Client: My target is a DUF934 domain-containing protein from Alphaproteobacteria, possibly just one domain of it: MQAANRHTLWKDGGFIADPFHEWTEESNPANAAYKHVPLPVFLANRDAFLASQHPLGLLVVPGDRIEDVAGDLGRFASIAIKFPAFSDGRGYSTARLVSQRYQYANEIRAIGDVLQDQIPLMRRCGFNAFVVTHEPTRQALIENRLPEVALFYQPVGVTEVPVGTRPFLRRVS

My starting design is a 76-residue minibinder: MSRRIRERIRIIRLILSIIERIVDILFDLIQEAEEEGDEEEEEELEEDEDALWNTHAELRQLLRRLEREQRRHHHQ

Predicted complex (target, then binder):
Amino acid sequence: MQAANRHTLWKDGGFIADPFHEWTEESNPANAAYKHVPLPVFLANRDAFLASQHPLGLLVVPGDRIEDVAGDLGRFASIAIKFPAFSDGRGYSTARLVSQRYQYANEIRAIGDVLQDQIPLMRRCGFNAFVVTHEPTRQALIENRLPEVALFYQPVGVTEVPVGTRPFLRRVS
Amino acid sequence: MSRRIRERIRIIRLILSIIERIVDILFDLIQEAEEEGDEEEEEELEEDEDALWNTHAELRQLLRRLEREQRRHHHQ
């Protein structure tokens, strides 16, 4: 058995072997175990994907509406949100919806253009895993050099903000 | 030589931090609208959230270009 190649999945404080594999043109409901199915493909074959028992992921790209699968999130062991370009900020709000509105409890991973200065902001939005191929970002993670983003936001349901008042910033702990 | 670049970098970092604080306030307002059942207000606030994240990402792109410019001046 050969040693695994360099790991790219950062999770739980380390780079680990990624159990998931890339969705390809040959992928379909019959061979979808441990793949992130694109949201439109999932919707087109919903019954087949829901009937299977293997771990399944969901791939969300900009332009996809996560609301279209809100009732199905329990099917997925992992949700991958792609940042295809640096200037595309839609992935942050998607992750907030998944983590906060829909209370998704499993893995929310950032993929694509994942760089050092994004990761603290991504964590703030609910990302808990990161596929990182950019070498300086990998070194920053390994060396714990990423700046902490101070979150002064109360968790949902802990503090109510009266109508017409400015919210108070709270540290999230 | 690099004083102008340093000043622009400082200003952009300040603007980024202000946007992040505005997003925190927006998260609270979205929660309030959701709890009140005001779906129209909730949608409007979420559109503002998307706009702020996109602006933040564009400013980070500008910041990266300026930081590269600053590093080139340090190779003399």

How does it sit?

Consultant: It lays two helices against the target. On the first, Phe27 and Ile30 rest on target Arg96, while Asp24 pairs with target Arg124. The second runs from acidic residues facing the target's Arg96 and Arg101, through Trp53, to a stretch lying along the target loop carrying Phe86 and Ser87. All structures and outcomes here are computed, and no affinity is measured.

Client: Binder Ala57, on the second helix, lies against target Ser87. Give me a call on Ala57→Arg: keep, cut, or indifferent?

Consultant: Cut; predicted binding worsens. The variant has no reliable placement on the target, so its contacts are unknown. A long, charged side chain probably cannot fit where a methyl group meets the loop.

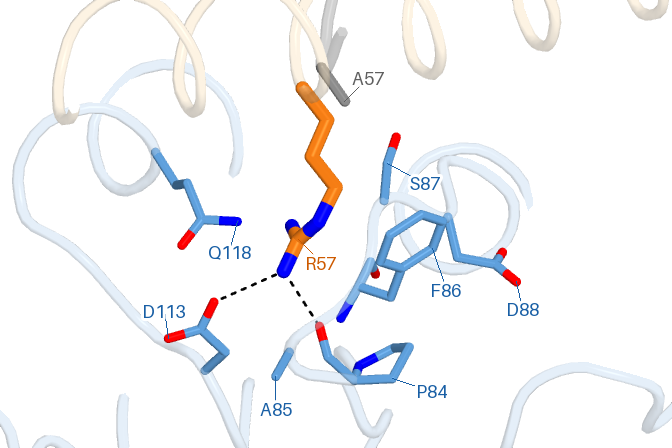
Ala57→Arg near target Phe86, Ser87 and Gln118, with the old side chain gray, the new one orange and target residues blue. The close-ups each come from a single predicted structure, whose polar contacts are dashed; the text follows the consensus of the predictions, so the two can differ.

Client: Binder Glu49, also on the second helix, touches target Ser93 and forms a salt bridge with Arg96. Does the Glu49→Pro variant hold onto the target as well as before?

Consultant: No, it is predicted to hold on less well, and no trustworthy arrangement emerges. Proline removes the charge and lacks the backbone NH a helix needs, so either loss could be responsible.

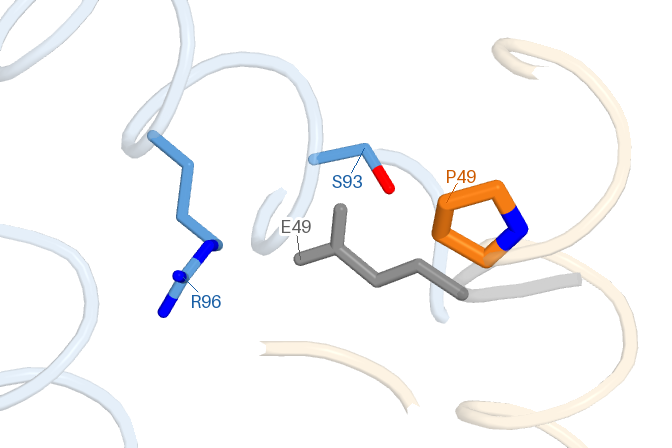
Glu49→Pro with target Ser93 and Arg96.

Client: Farther along, binder Arg60 leans on target Phe86, hydrogen-bonds to Tyr92 and pairs with Asp117. How should Arg60→Glu rank against the running best?

Consultant: Below it in predicted binding, with the docking left uncertain. Reversing the charge puts a carboxylate near target Asp117, which likely turns attraction into repulsion.

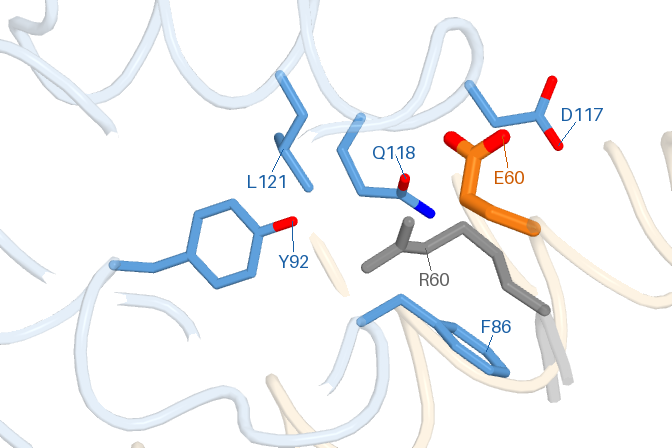
Arg60→Glu with target Phe86, Tyr92 and Asp117.

Client: Take the same Arg60, with its links to target Phe86, Tyr92 and Asp117. Is Arg60→Lys a poorer binder than the running best?

Consultant: No, it is predicted to be about equivalent, so arginine stays. The binder shifts, and lysine merely rests against Asp117. Arginine's particular bonds seem dispensable, provided the position does not turn acidic.

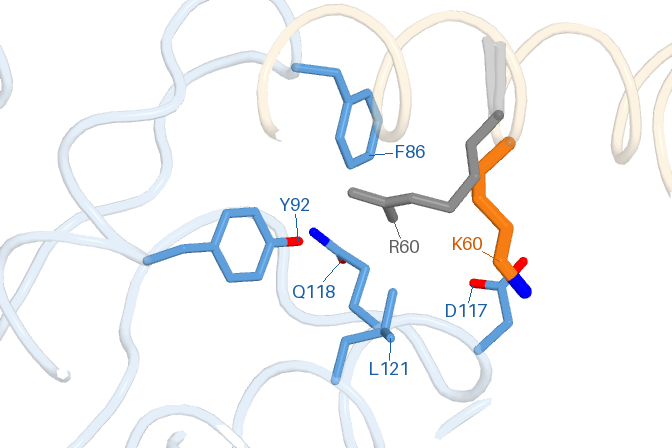
Arg60→Lys with target Phe86, Tyr92 and Asp117.

Client: Binder Glu46, on the second helix, forms salt bridges with target Arg96 and Arg101. How would binding shift with Glu46→Asp?

Consultant: It is expected to stay about the same, and the substitution is not adopted. The binder repositions and aspartate reaches both arginines, suggesting that a shorter acid serves equally well.

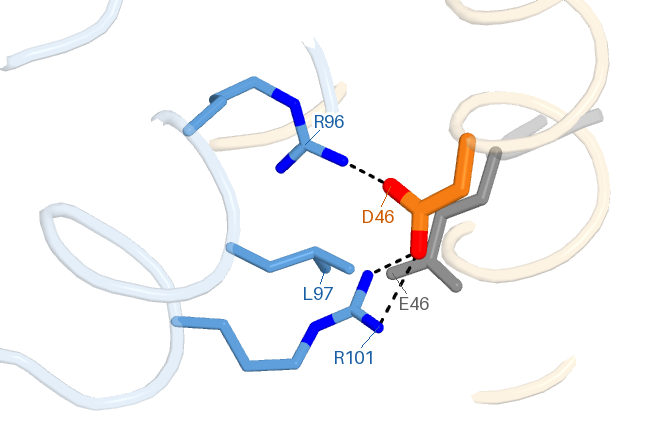
Glu46→Asp with target Arg96, Leu97 and Arg101.

Client: Binder Glu32, on the first helix, has no consistent contact with the target. What is your call on Glu32→Ala?

Consultant: Indifferent; predicted binding is flat, so we retain the starting design. Alanine makes no lasting contact either. The pose moves, bringing binder Trp53 against target Leu121 and binder Arg60 against Asp117, but position 32 itself appears to contribute little.

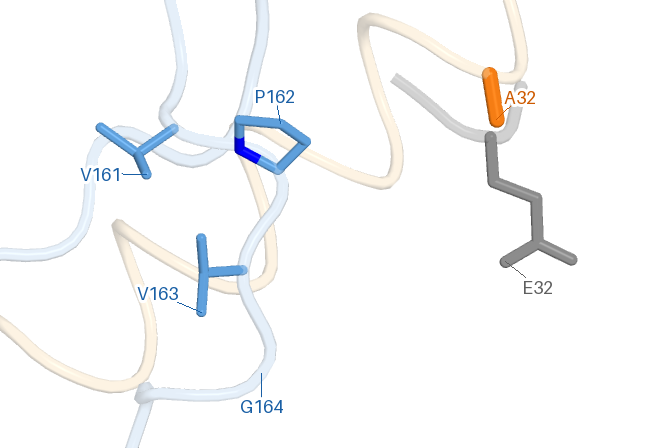
Glu32→Ala with target Val161, Pro162, Val163 and Gly164.

Client: Binder Glu34, on that same helix, makes a salt bridge with target Arg101. Does Glu34→Tyr hold on as well as before?

Consultant: Yes, and far better in the prediction, making it the running best. Tyrosine lies against Arg101, and the binder settles differently. Its Glu20 now pairs with target Arg124, its Asp24 pairs with Arg96, and its Phe27 meets Gln100, while its Glu46 and Glu49 let go of Arg96. An aromatic ring suits arginine's flat, charged end, though the gain may owe as much to the wider rearrangement.

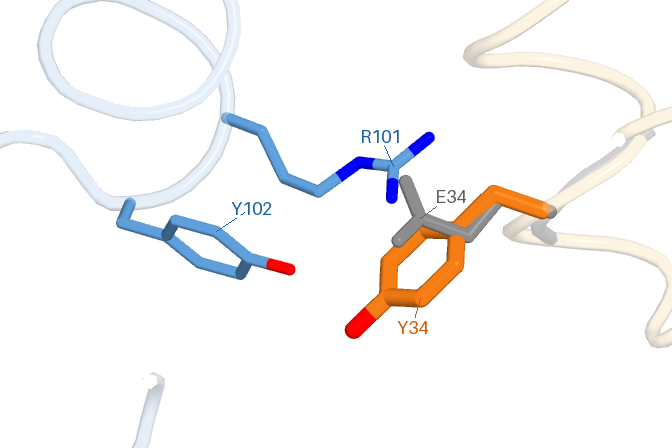
Glu34→Tyr with target Arg101 and Tyr102, the old binder superimposed on the new pose.

Client: We now carry Tyr34. Binder Trp53, midway along the second helix, sits on target Gly89, Tyr92 and Cys125. Where does Trp53→Phe rank?

Consultant: Far above the running best in predicted binding, so it takes over. Phenylalanine keeps those neighbors and adds target Arg96 and Leu121. Binder Glu49 regains its salt bridge to Arg96 and hydrogen-bonds to Ser93, and the backbone of binder Val23 bonds to Arg96. The smaller ring probably seats better in this largely nonpolar patch, outweighing the loss of binder Glu20's contact with Leu121 and binder Arg60's salt bridge to Asp117.

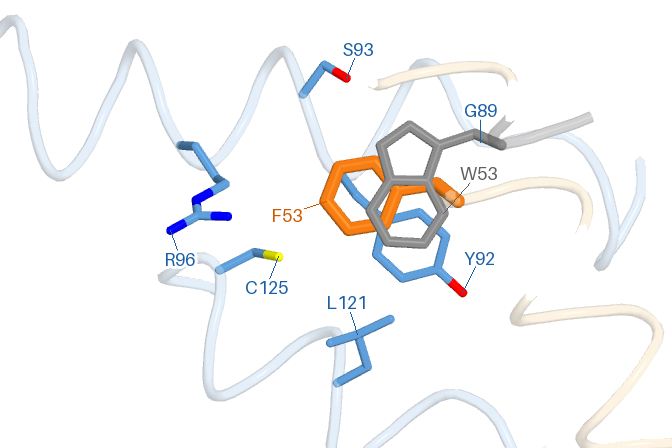
Trp53→Phe with target Gly89, Tyr92, Arg96, Leu121 and Cys125.

Client: With Tyr34 and Phe53 in place, binder Val23 on the first helix has that backbone hydrogen bond to target Arg96. Is Val23→Ile a poorer binder?

Consultant: Yes, it is predicted to be poorer, so valine remains. Isoleucine only grazes Arg96. Both residues have the same backbone, so the extra bulk may hinder the arginine's approach.

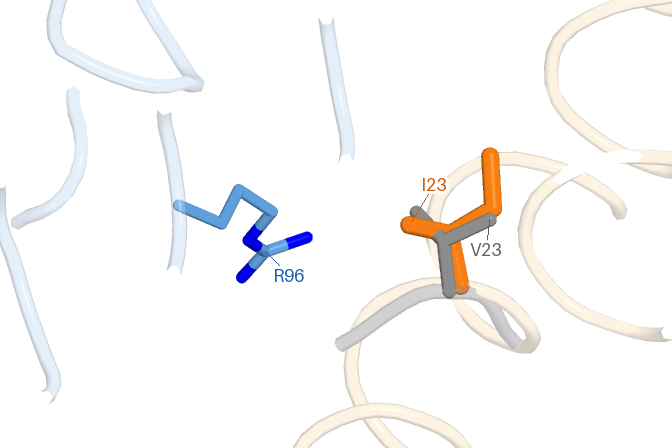
Val23→Ile with target Arg96.

Client: Binder Glu49 currently hydrogen-bonds to target Ser93 and pairs with Arg96. What would Glu49→Leu do to binding?

Consultant: It is predicted to weaken sharply, so we leave it out. Leucine rests on Arg96 but can make neither polar bond. The binder shifts: its Val23 and Asp24 lose their bonds to Arg96, and its first helix picks up contacts with target Leu121 and Arg124. Leucine is comfortable in helices, so this and the proline result together suggest that the carboxylate itself matters.

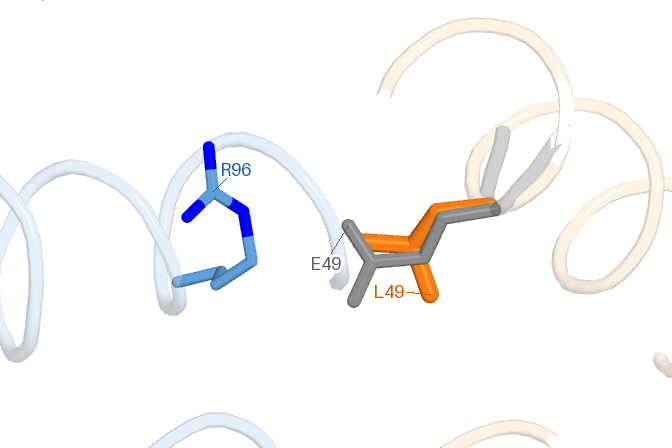
Glu49→Leu with target Arg96, the old binder overlaid on the new pose.

Client: Binder Glu58, on the second helix, rests against target Ser87. Keep, cut, or indifferent on Glu58→Asp?

Consultant: Cut; modelled binding worsens. Aspartate just brushes target Phe86 and Ser87. Binder Glu49 also loses its salt bridge to Arg96, and binder Gln61 its hydrogen bond to Asp117. The charge is unchanged, so shorter reach or aspartate's poorer fit to a helix is the likely cause.

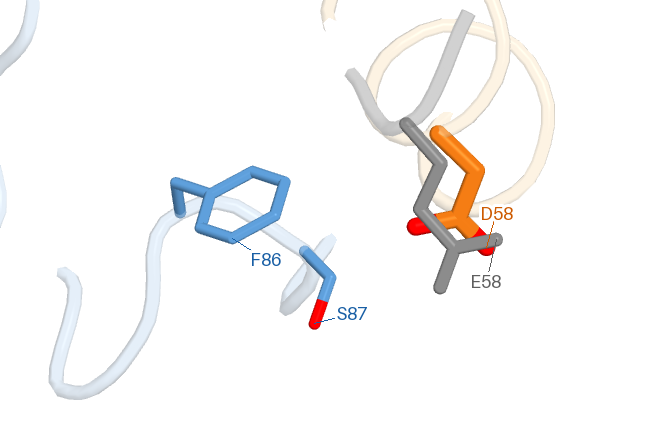
Glu58→Asp with target Phe86 and Ser87.

Client: A turn farther on, binder Gln61 lies on target Phe86 and hydrogen-bonds to Asp117. Does Gln61→Gly hold on as well?

Consultant: No, its predicted hold is much weaker, and we drop it. Glycine scarcely meets Phe86, the pose changes, and binder Ala57 also loses Phe86. Binder Arg60 gains bonds to Asp117 without making up the difference. Removing the side chain probably both uncovers the target's ring and loosens the helix.

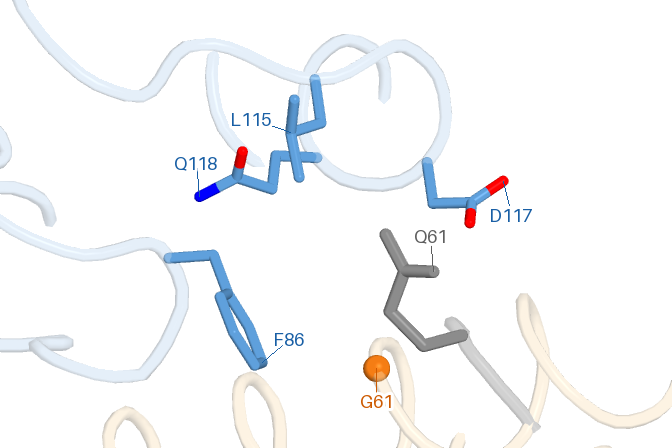
Gln61→Gly with target Phe86, Leu115, Asp117 and Gln118.

Client: Starting again from Gln61, touching target Phe86 and Asp117, how does Gln61→Asn rank?

Consultant: Below the running best in predicted binding, so glutamine stays. Asparagine keeps Phe86 but misses Asp117. Binder Ala57 and Glu58 lose contacts with the loop, and binder Glu49 loses its salt bridge. Taken with glycine, this suggests the position needs glutamine's reach, and perhaps its greater preference for helices.

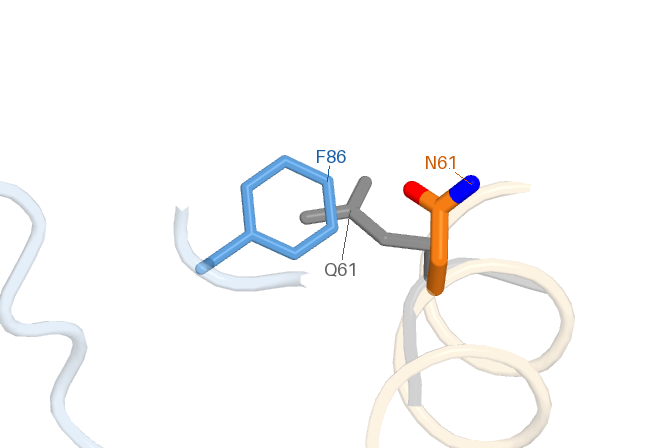
Gln61→Asn with target Phe86, the old binder superimposed on the new pose.

Client: Binder Asn54, beside Phe53, hydrogen-bonds to the backbone of target Gly89. Is Asn54→Ser a poorer binder?

Consultant: No, it is predicted to be a better one and becomes the running best. Serine bonds to the backbone of target Ser87 instead, and binder Glu49 gains packing against Ser93. A compact hydroxyl may let the helix lie more snugly along the loop while preserving a polar link.

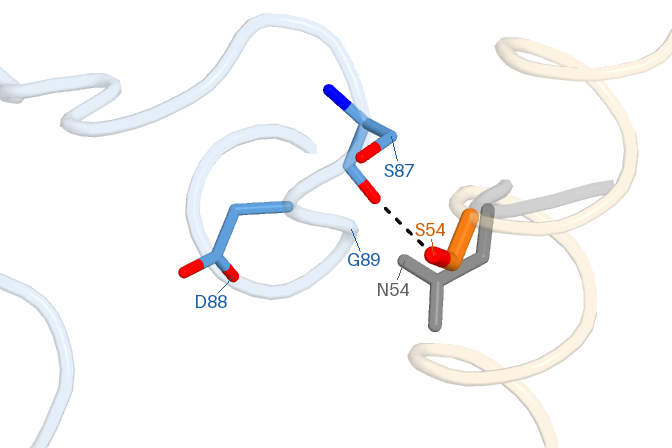
Asn54→Ser with target Ser87, Asp88 and Gly89.

Client: We now carry Ser54 too. Binder Asp24, on the first helix, forms a salt bridge with target Arg96. How would binding shift with Asp24→Gln?

Consultant: It is expected to weaken greatly, so aspartate stays. The neutral glutamine only skims target Arg124, and the binder moves. Its Val23 loses the bond to Arg96, its Phe27 leaves Gln100, and its Gln31 stops packing against Arg101. Binder Glu46 pairs with Arg96 instead, but that is not enough. Asp24's charge probably anchors the first helix in this pose.

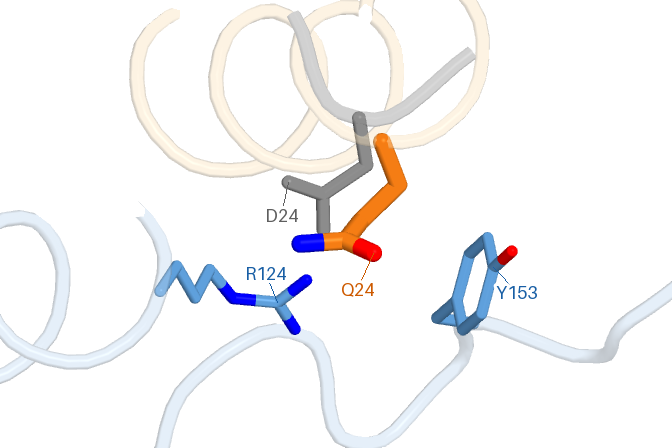
Asp24→Gln with target Arg124 and Tyr153, the old binder overlaid on the new pose.

Client: Which design is best overall?

Consultant: The one combining Glu34→Tyr, Trp53→Phe and Asn54→Ser. It has a confidently modelled interface and is predicted to bind far better than the start: MSRRIRERIRIIRLILSIIERIVDILFDLIQEAYEEGDEEEEEELEEDEDALFSTHAELRQLLRRLEREQRRHHHQ

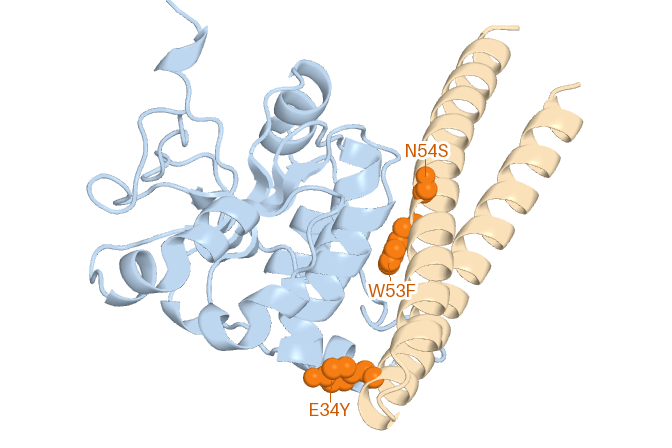
The whole final complex, with the target pale blue, the binder pale orange and side chains that differ from the start as orange spheres.

Client: So what does this target want from a binder?

Consultant: The predictions favor an aromatic center surrounded by well-placed polar groups. Binder position 53 prefers phenylalanine to tryptophan against target Gly89, Tyr92, Leu121 and Cys125. Target Arg96 is best met by acids at binder positions 24 and 49, with Phe27 alongside and valine at 23. Against target Arg101, tyrosine at binder position 34 is favored over glutamate.

Along the target's Phe86 and Ser87, they favor small residues at binder positions 54 and 57, serine and alanine, followed by the longer Glu58 and Gln61, the latter reaching target Asp117. Binder position 60 accepts arginine or lysine, 46 either acid, and 32 alanine, although those trials used the starting design.

They argue against extra bulk at binder positions 23 and 57, shortening 58 or 61, an acid at 60, proline or glycine at the helical contacts tried, and neutralizing 24 or 49.